Substitutions in a minibinder against a Zooshikella ganghwensis ankyrin repeat domain-containing protein

Target sequence: MRVFSIFLLCLLYGCNFCDNEDRRIIKAARNGDLQTIKEYLDNEGDPNIVCYDPKAGRLGMDHDLRYTAANSGNLQLVTALVETGKYSKKDLDSMLYTTLYNGHTSISKYLLSQNPEYTFNPKTTHKFFSGSMYLEDAKFTQHMALLDDLGADYTTYLYFLTI

Starting binder, 70 residues: PSVREQARILVKAALRKAAENAGSPSEKTRKLAKESAKRAKKLAKTVKNGNEAEVQEALWKLMRILMSFQ

Predicted starting complex, target first:
Amino acid sequence: MRVFSIFLLCLLYGCNFCDNEDRRIIKAARNGDLQTIKEYLDNEGDPNIVCYDPKAGRLGMDHDLRYTAANSGNLQLVTALVETGKYSKKDLDSMLYTTLYNGHTSISKYLLSQNPEYTFNPKTTHKFFSGSMYLEDAKFTQHMALLDDLGADYTTYLYFLTI
Amino acid sequence: PSVREQARILVKAALRKAAENAGSPSEKTRKLAKESAKRAKKLAKTVKNGNEAEVQEALWKLMRILMSFQ
């Protein structure tokens, strides 16, 4: 798909192109640059950056500040964004999913404290177990303990592993 | 099933998979089979001698190894 064709598709589907500020803030979040993020937020920056960057990678890249922060493993950065009060419960659930999938346990615990009505779906156990298999032993054990506290059911998955 | 019953089930499966894969042409698979047998034996000992938290932790670690067989 040509860059011009991607531009037309974005216009038809209502997506935003990333500007230089969006790229700067996404890069800061990816790198854990808490000072840049705090200054951006102090200047009334939007913590809900969602934009398309046609120059990133082969076919362009979608950027999402919320997802980037959740994936970063940086608790202080996630805390700064969540404390703006501009994330919905649905946004917090999406961030929690990302942190559970990647084994960012301290961030997961923080996000749970911010959304006490969260209901864990036991049928998702394999997604979070499979995604965490490369964690070092102590982090893996902490992650599995959190999943167990949330009500994860390993029984069906355990029998699958015995085949 | 209790944690200890789950552990006994997984020990049997892990020892079987280790035996089936001990002669694999893949060095990665042979190493995984060896580690699986080692962890299965450790879990079996922990079922007899350990508390429930110790059994649970050893169970999770063996499950992770068995996932690696794909």

The target site is mostly helical. It combines nonpolar and aromatic residues (F129, M133, F140, M144, Y154, Y157, L158, L161) with the acidic D137 and D148. The binder's third helix lies against it through E57, W60, K61, M63, R64 and M67. Its first helix meets target residues L158 to I163, and its second contributes a salt bridge from R39 to target D137.

All structures and binding outcomes here are computed, not measured. Each mutant is compared with the baseline, the best design up to that point. Substitutions always refer to the binder.

1. As a result of R16K/R39E, predicted affinity is neither gained nor lost. Binder position 16 gives up its hydrogen bond to the target T162 backbone, and position 39 its salt bridge to D137. Both links appear dispensable, but the starting design remains the baseline.

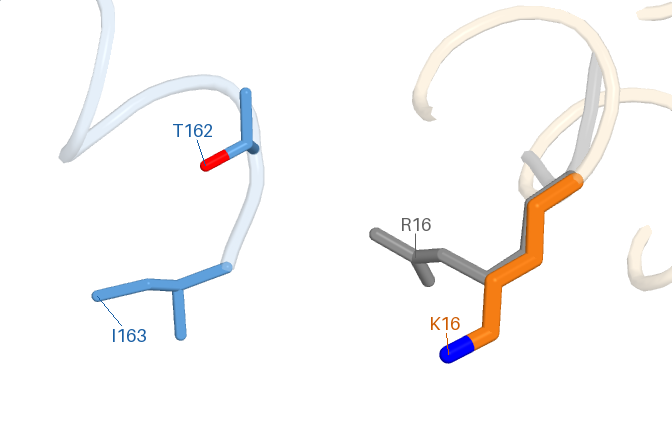
R16K near target T162 and I163, with the old side chain gray, the new one orange and target residues blue, as in all close-ups. Throughout, dashed lines are the polar contacts of just the one model drawn; the text goes by what most predictions agree on, which may be fewer bonds.

2. E52D is neutral for predicted binding and is not kept. This third-helix acid becomes shorter, and neither version makes a lasting contact with the target.

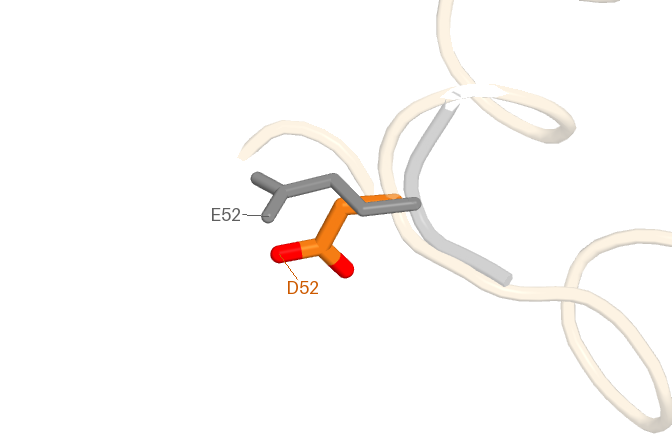
E52D, with no target residue near enough to draw.

3. When R64F/M67W is introduced, predicted binding declines. In the baseline, binder R64 lies against target M133 and F140, hydrogen-bonds to the L135 backbone and pairs with D137, while M67 sits among F129, M133 and L161. The mutant cannot be placed reliably on the target. Lost polar bonds or added bulk could be responsible, and the pair is dropped.

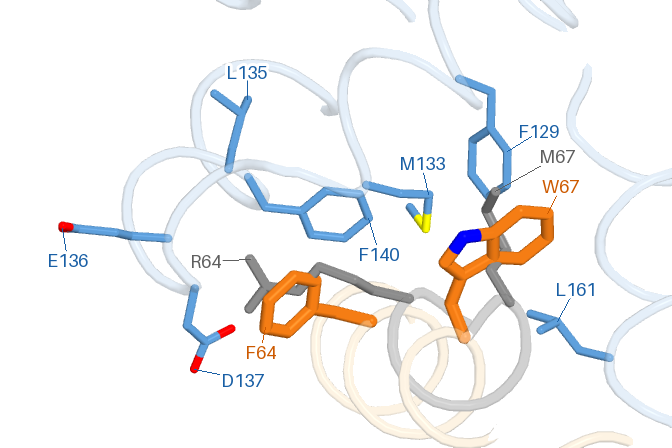
R64F/M67W with target F129, M133, L135, D137, F140 and L161.

4. With N49T included, the binder is expected to track the baseline closely. Neither side chain at this second-helix position engages the target. Binder W60 gains a hydrogen bond to target Y154 without evident benefit, and the baseline stands.

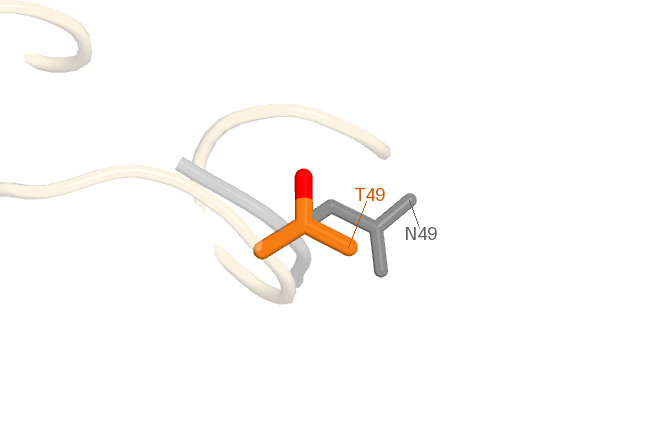
N49T, with no target residue within drawing range.

5. As a result of Q56K, predicted affinity rises sharply. Binder Q56, on the third helix, has no stable partner, whereas lysine rests against target D148 and forms a salt bridge with it. The added charge pair probably explains the gain, which comes despite binder K17 losing its bond to the target I163 backbone. This mutant becomes the baseline.

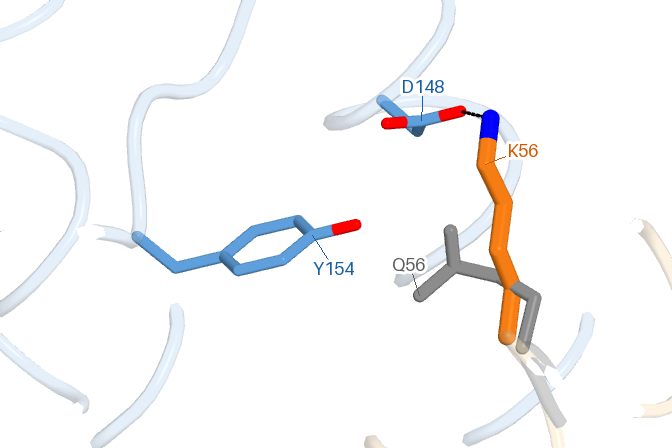
Q56K with target D148 and Y154.

6. W60F is a setback for predicted binding and is discarded. The binder's tryptophan spans target F140, M144, A145, D148 and Y154. Phenylalanine stays in touch with F140, M144 and Y154 but misses A145 and D148, suggesting that the smaller ring leaves this surface partly uncovered.

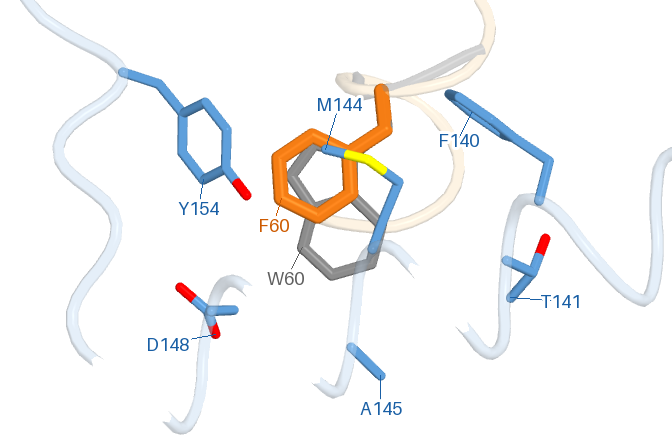
W60F with target F140, M144, A145, D148 and Y154.

7. When Q6N/A13W is introduced, modelled binding weakens. Binder position 6 still touches target L158. Where alanine touched T162, tryptophan contacts L161 and T162 and hydrogen-bonds to their backbones, while binder R16 and K17 lose their bonds to the same stretch. The contacts do not clearly explain the decline, and neither substitution is kept.

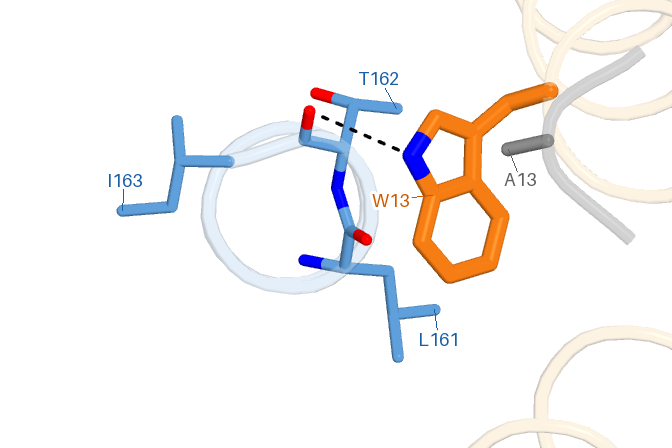
A13W with target L161, T162 and I163.

8. With I9V/K61H included, the binder is expected to outbind the baseline. Binder position 9 only grazes target T162, before and after. Histidine at 61 keeps the lysine's contact with D137, reaches F140 and hydrogen-bonds to T141, as suits a ring that is both aromatic and polar. It is the likelier contributor, although it is not tested alone. Both substitutions join Q56K in the baseline.

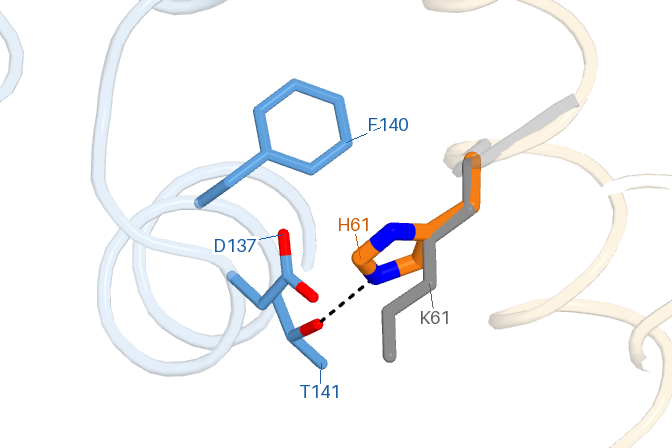
K61H with target D137, F140 and T141.

9. As a result of M63Y/L66H, predicted affinity falls. Binder M63 fits among target F129, Y154, Y157, L158 and L161, but tyrosine retains only the aromatic partners. H66 touches L161 as leucine did, while binder M67 loses that contact. A rigid ring may fit position 63 less well than a flexible chain, though the two effects are not separated. The pair is dropped.

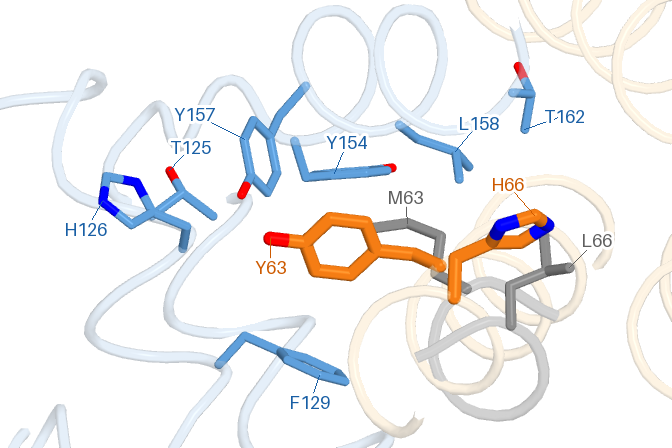
M63Y/L66H with target F129, Y154, Y157, L158 and T162.

10. W60N is a major setback for predicted binding and is rejected. Of the tryptophan's target partners, the small, polar asparagine keeps only M144, and binder M63 also loses Y157. A new hydrogen bond from binder E57 to target T141 does not compensate. Together with W60F, this suggests that broad nonpolar coverage matters here.

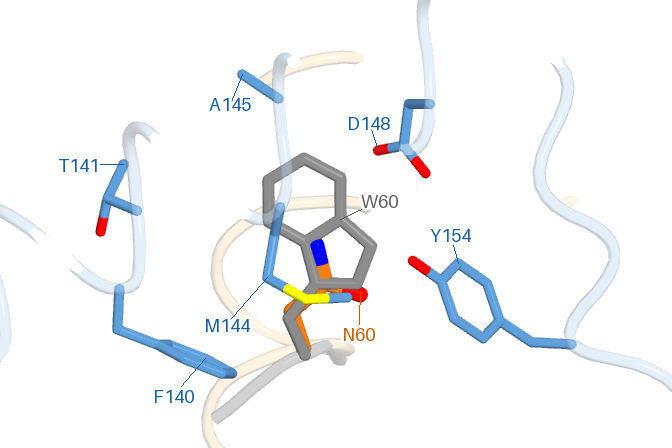
W60N with target F140, M144, A145, D148 and Y154.

11. When L10Q/R64M is introduced, predicted binding declines steeply. The pair replaces the leucine against target L158 with a polar residue and removes the charged group that bonds to D137 and the M133 and L135 backbones. No dependable bound arrangement emerges, so the loss cannot be traced to either position. The baseline is unchanged.

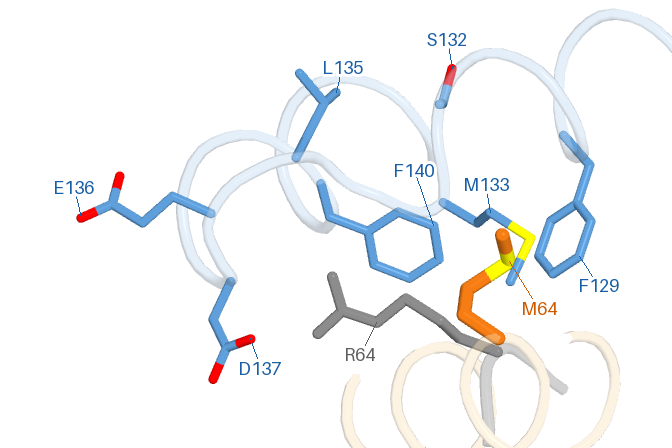
R64M, laid onto the earlier design's pose, with target M133, L135, D137 and F140.

12. With L66F/Q70E included, the binder is expected to perform much like the baseline. Phenylalanine only brushes target L161, and the binder's last residue loses its faint contact with F160 and L161. Binder M63 and M67 also part from L161, so this edge of the site seems tolerant. The pair is not adopted.

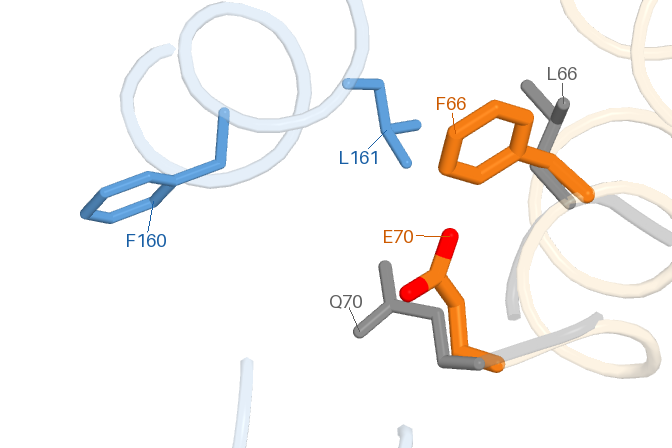
L66F/Q70E with target F160 and L161.

13. As a result of E57Y/H61V, predicted affinity drops sharply. Tyrosine makes less contact with target T141 than glutamate did. Valine gives up the histidine's hydrogen bond to T141 and its contact with D137, and scarcely reaches F140. Binder R64 also loses its side-chain fit against M133. A looser hold around T141 is a plausible cause, with either substitution possibly responsible, and both are discarded.

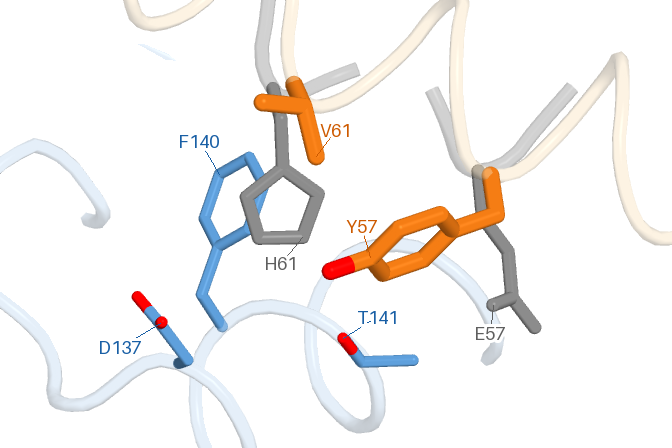
E57Y/H61V with target D137, F140 and T141.

14. L66E is neutral for predicted binding and is not kept. Glutamate touches target L161 as leucine did, although binder M67 loses that contact. Position 66 apparently does not need a nonpolar side chain, which points toward M63Y as the cause of the decline in mutant 9.

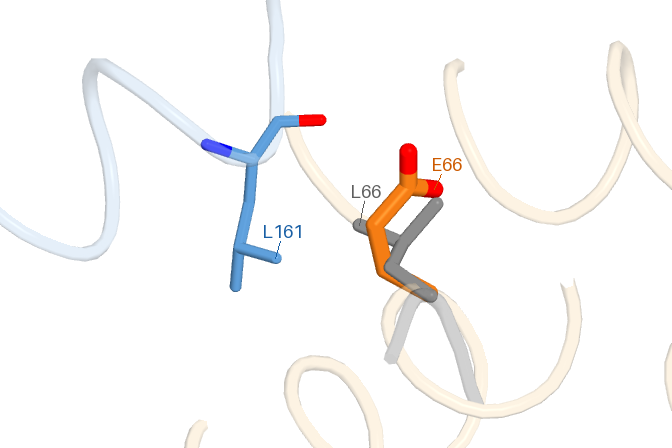
L66E with target L161.

15. When V9A/R64M is introduced, modelled binding weakens. Binder position 9 remains at the fringe of target T162. Methionine at 64 preserves the contacts with M133 and F140 but cannot form the arginine's salt bridge or backbone hydrogen bonds. That polar loss is the likelier cause, and the pair is rejected.

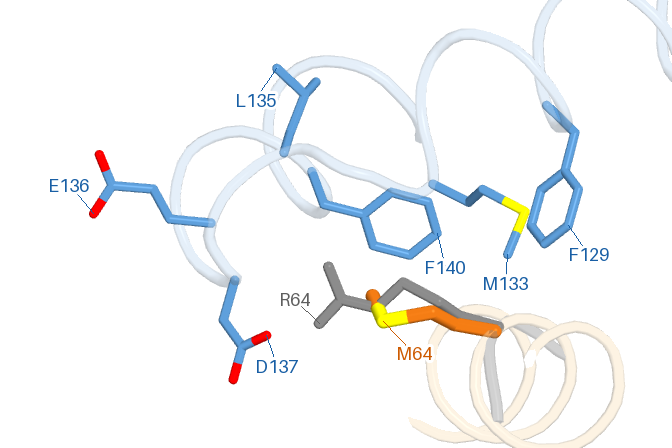
R64M with target M133, L135, D137 and F140.

16. With R64I included, the binder is expected to fall far short of the baseline. The short, branched isoleucine touches target D137 and F140 but loses M133, the backbone hydrogen bonds and the salt bridge. This single substitution shows the importance of R64, probably for both its reach and its charged tip. Arginine stays.

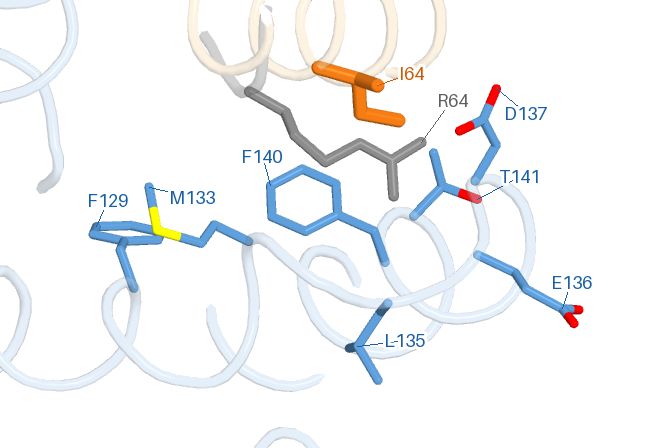
R64I with target M133, L135, D137 and F140.

17. As a result of W60R, predicted affinity falls steeply. Arginine forms a salt bridge with target D148 and still touches F140 and M144, but loses A145 and Y154. With binder K56 already serving D148, another positive charge appears a poor exchange for the broad ring. The substitution is discarded.

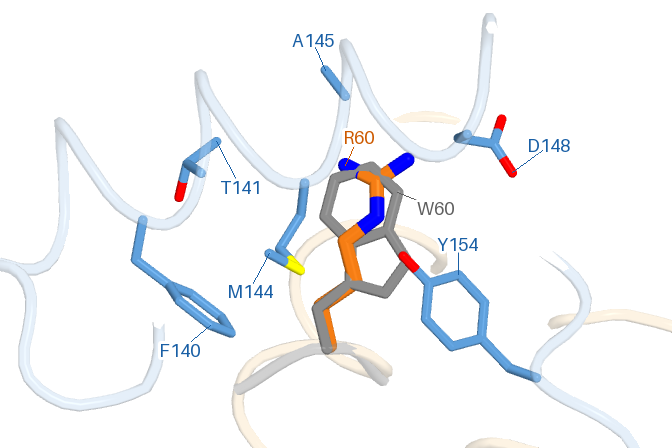
W60R with target F140, M144, A145, D148 and Y154.

The best design overall is mutant 8, which carries I9V/Q56K/K61H. It is predicted to bind far better than the starting design, and its interface is modelled with confidence.

Final binder: PSVREQARVLVKAALRKAAENAGSPSEKTRKLAKESAKRAKKLAKTVKNGNEAEVKEALWHLMRILMSFQ

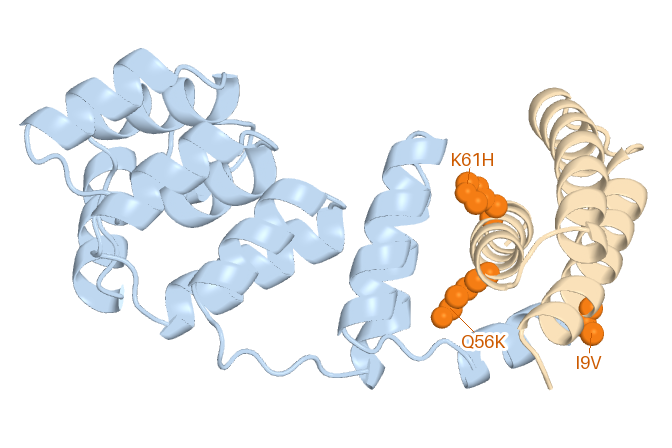
The final complex, with the target pale blue, the binder pale orange and the side chains that differ from the start as orange spheres.

For this target, the predictions favor an interface carried by the binder's third helix. They favor lysine at 56 to pair with target D148, tryptophan at 60 to cover the surface around F140, M144 and Y154, and arginine at 64 to bond with D137 and the M133 and L135 backbones. Evidence from paired substitutions, which is less direct, supports histidine at 61 and glutamate at 57 beside target T141, and flexible methionines at 63 and 67 against the F129 patch. Binder positions 16, 39, 49, 52, 66 and 70 tolerate the changes tried, with no predicted gain. The predictions argue against smaller or charged replacements for W60 and nonpolar replacements for R64, and more tentatively against bulky aromatic residues at 13, 57, 63 and 67.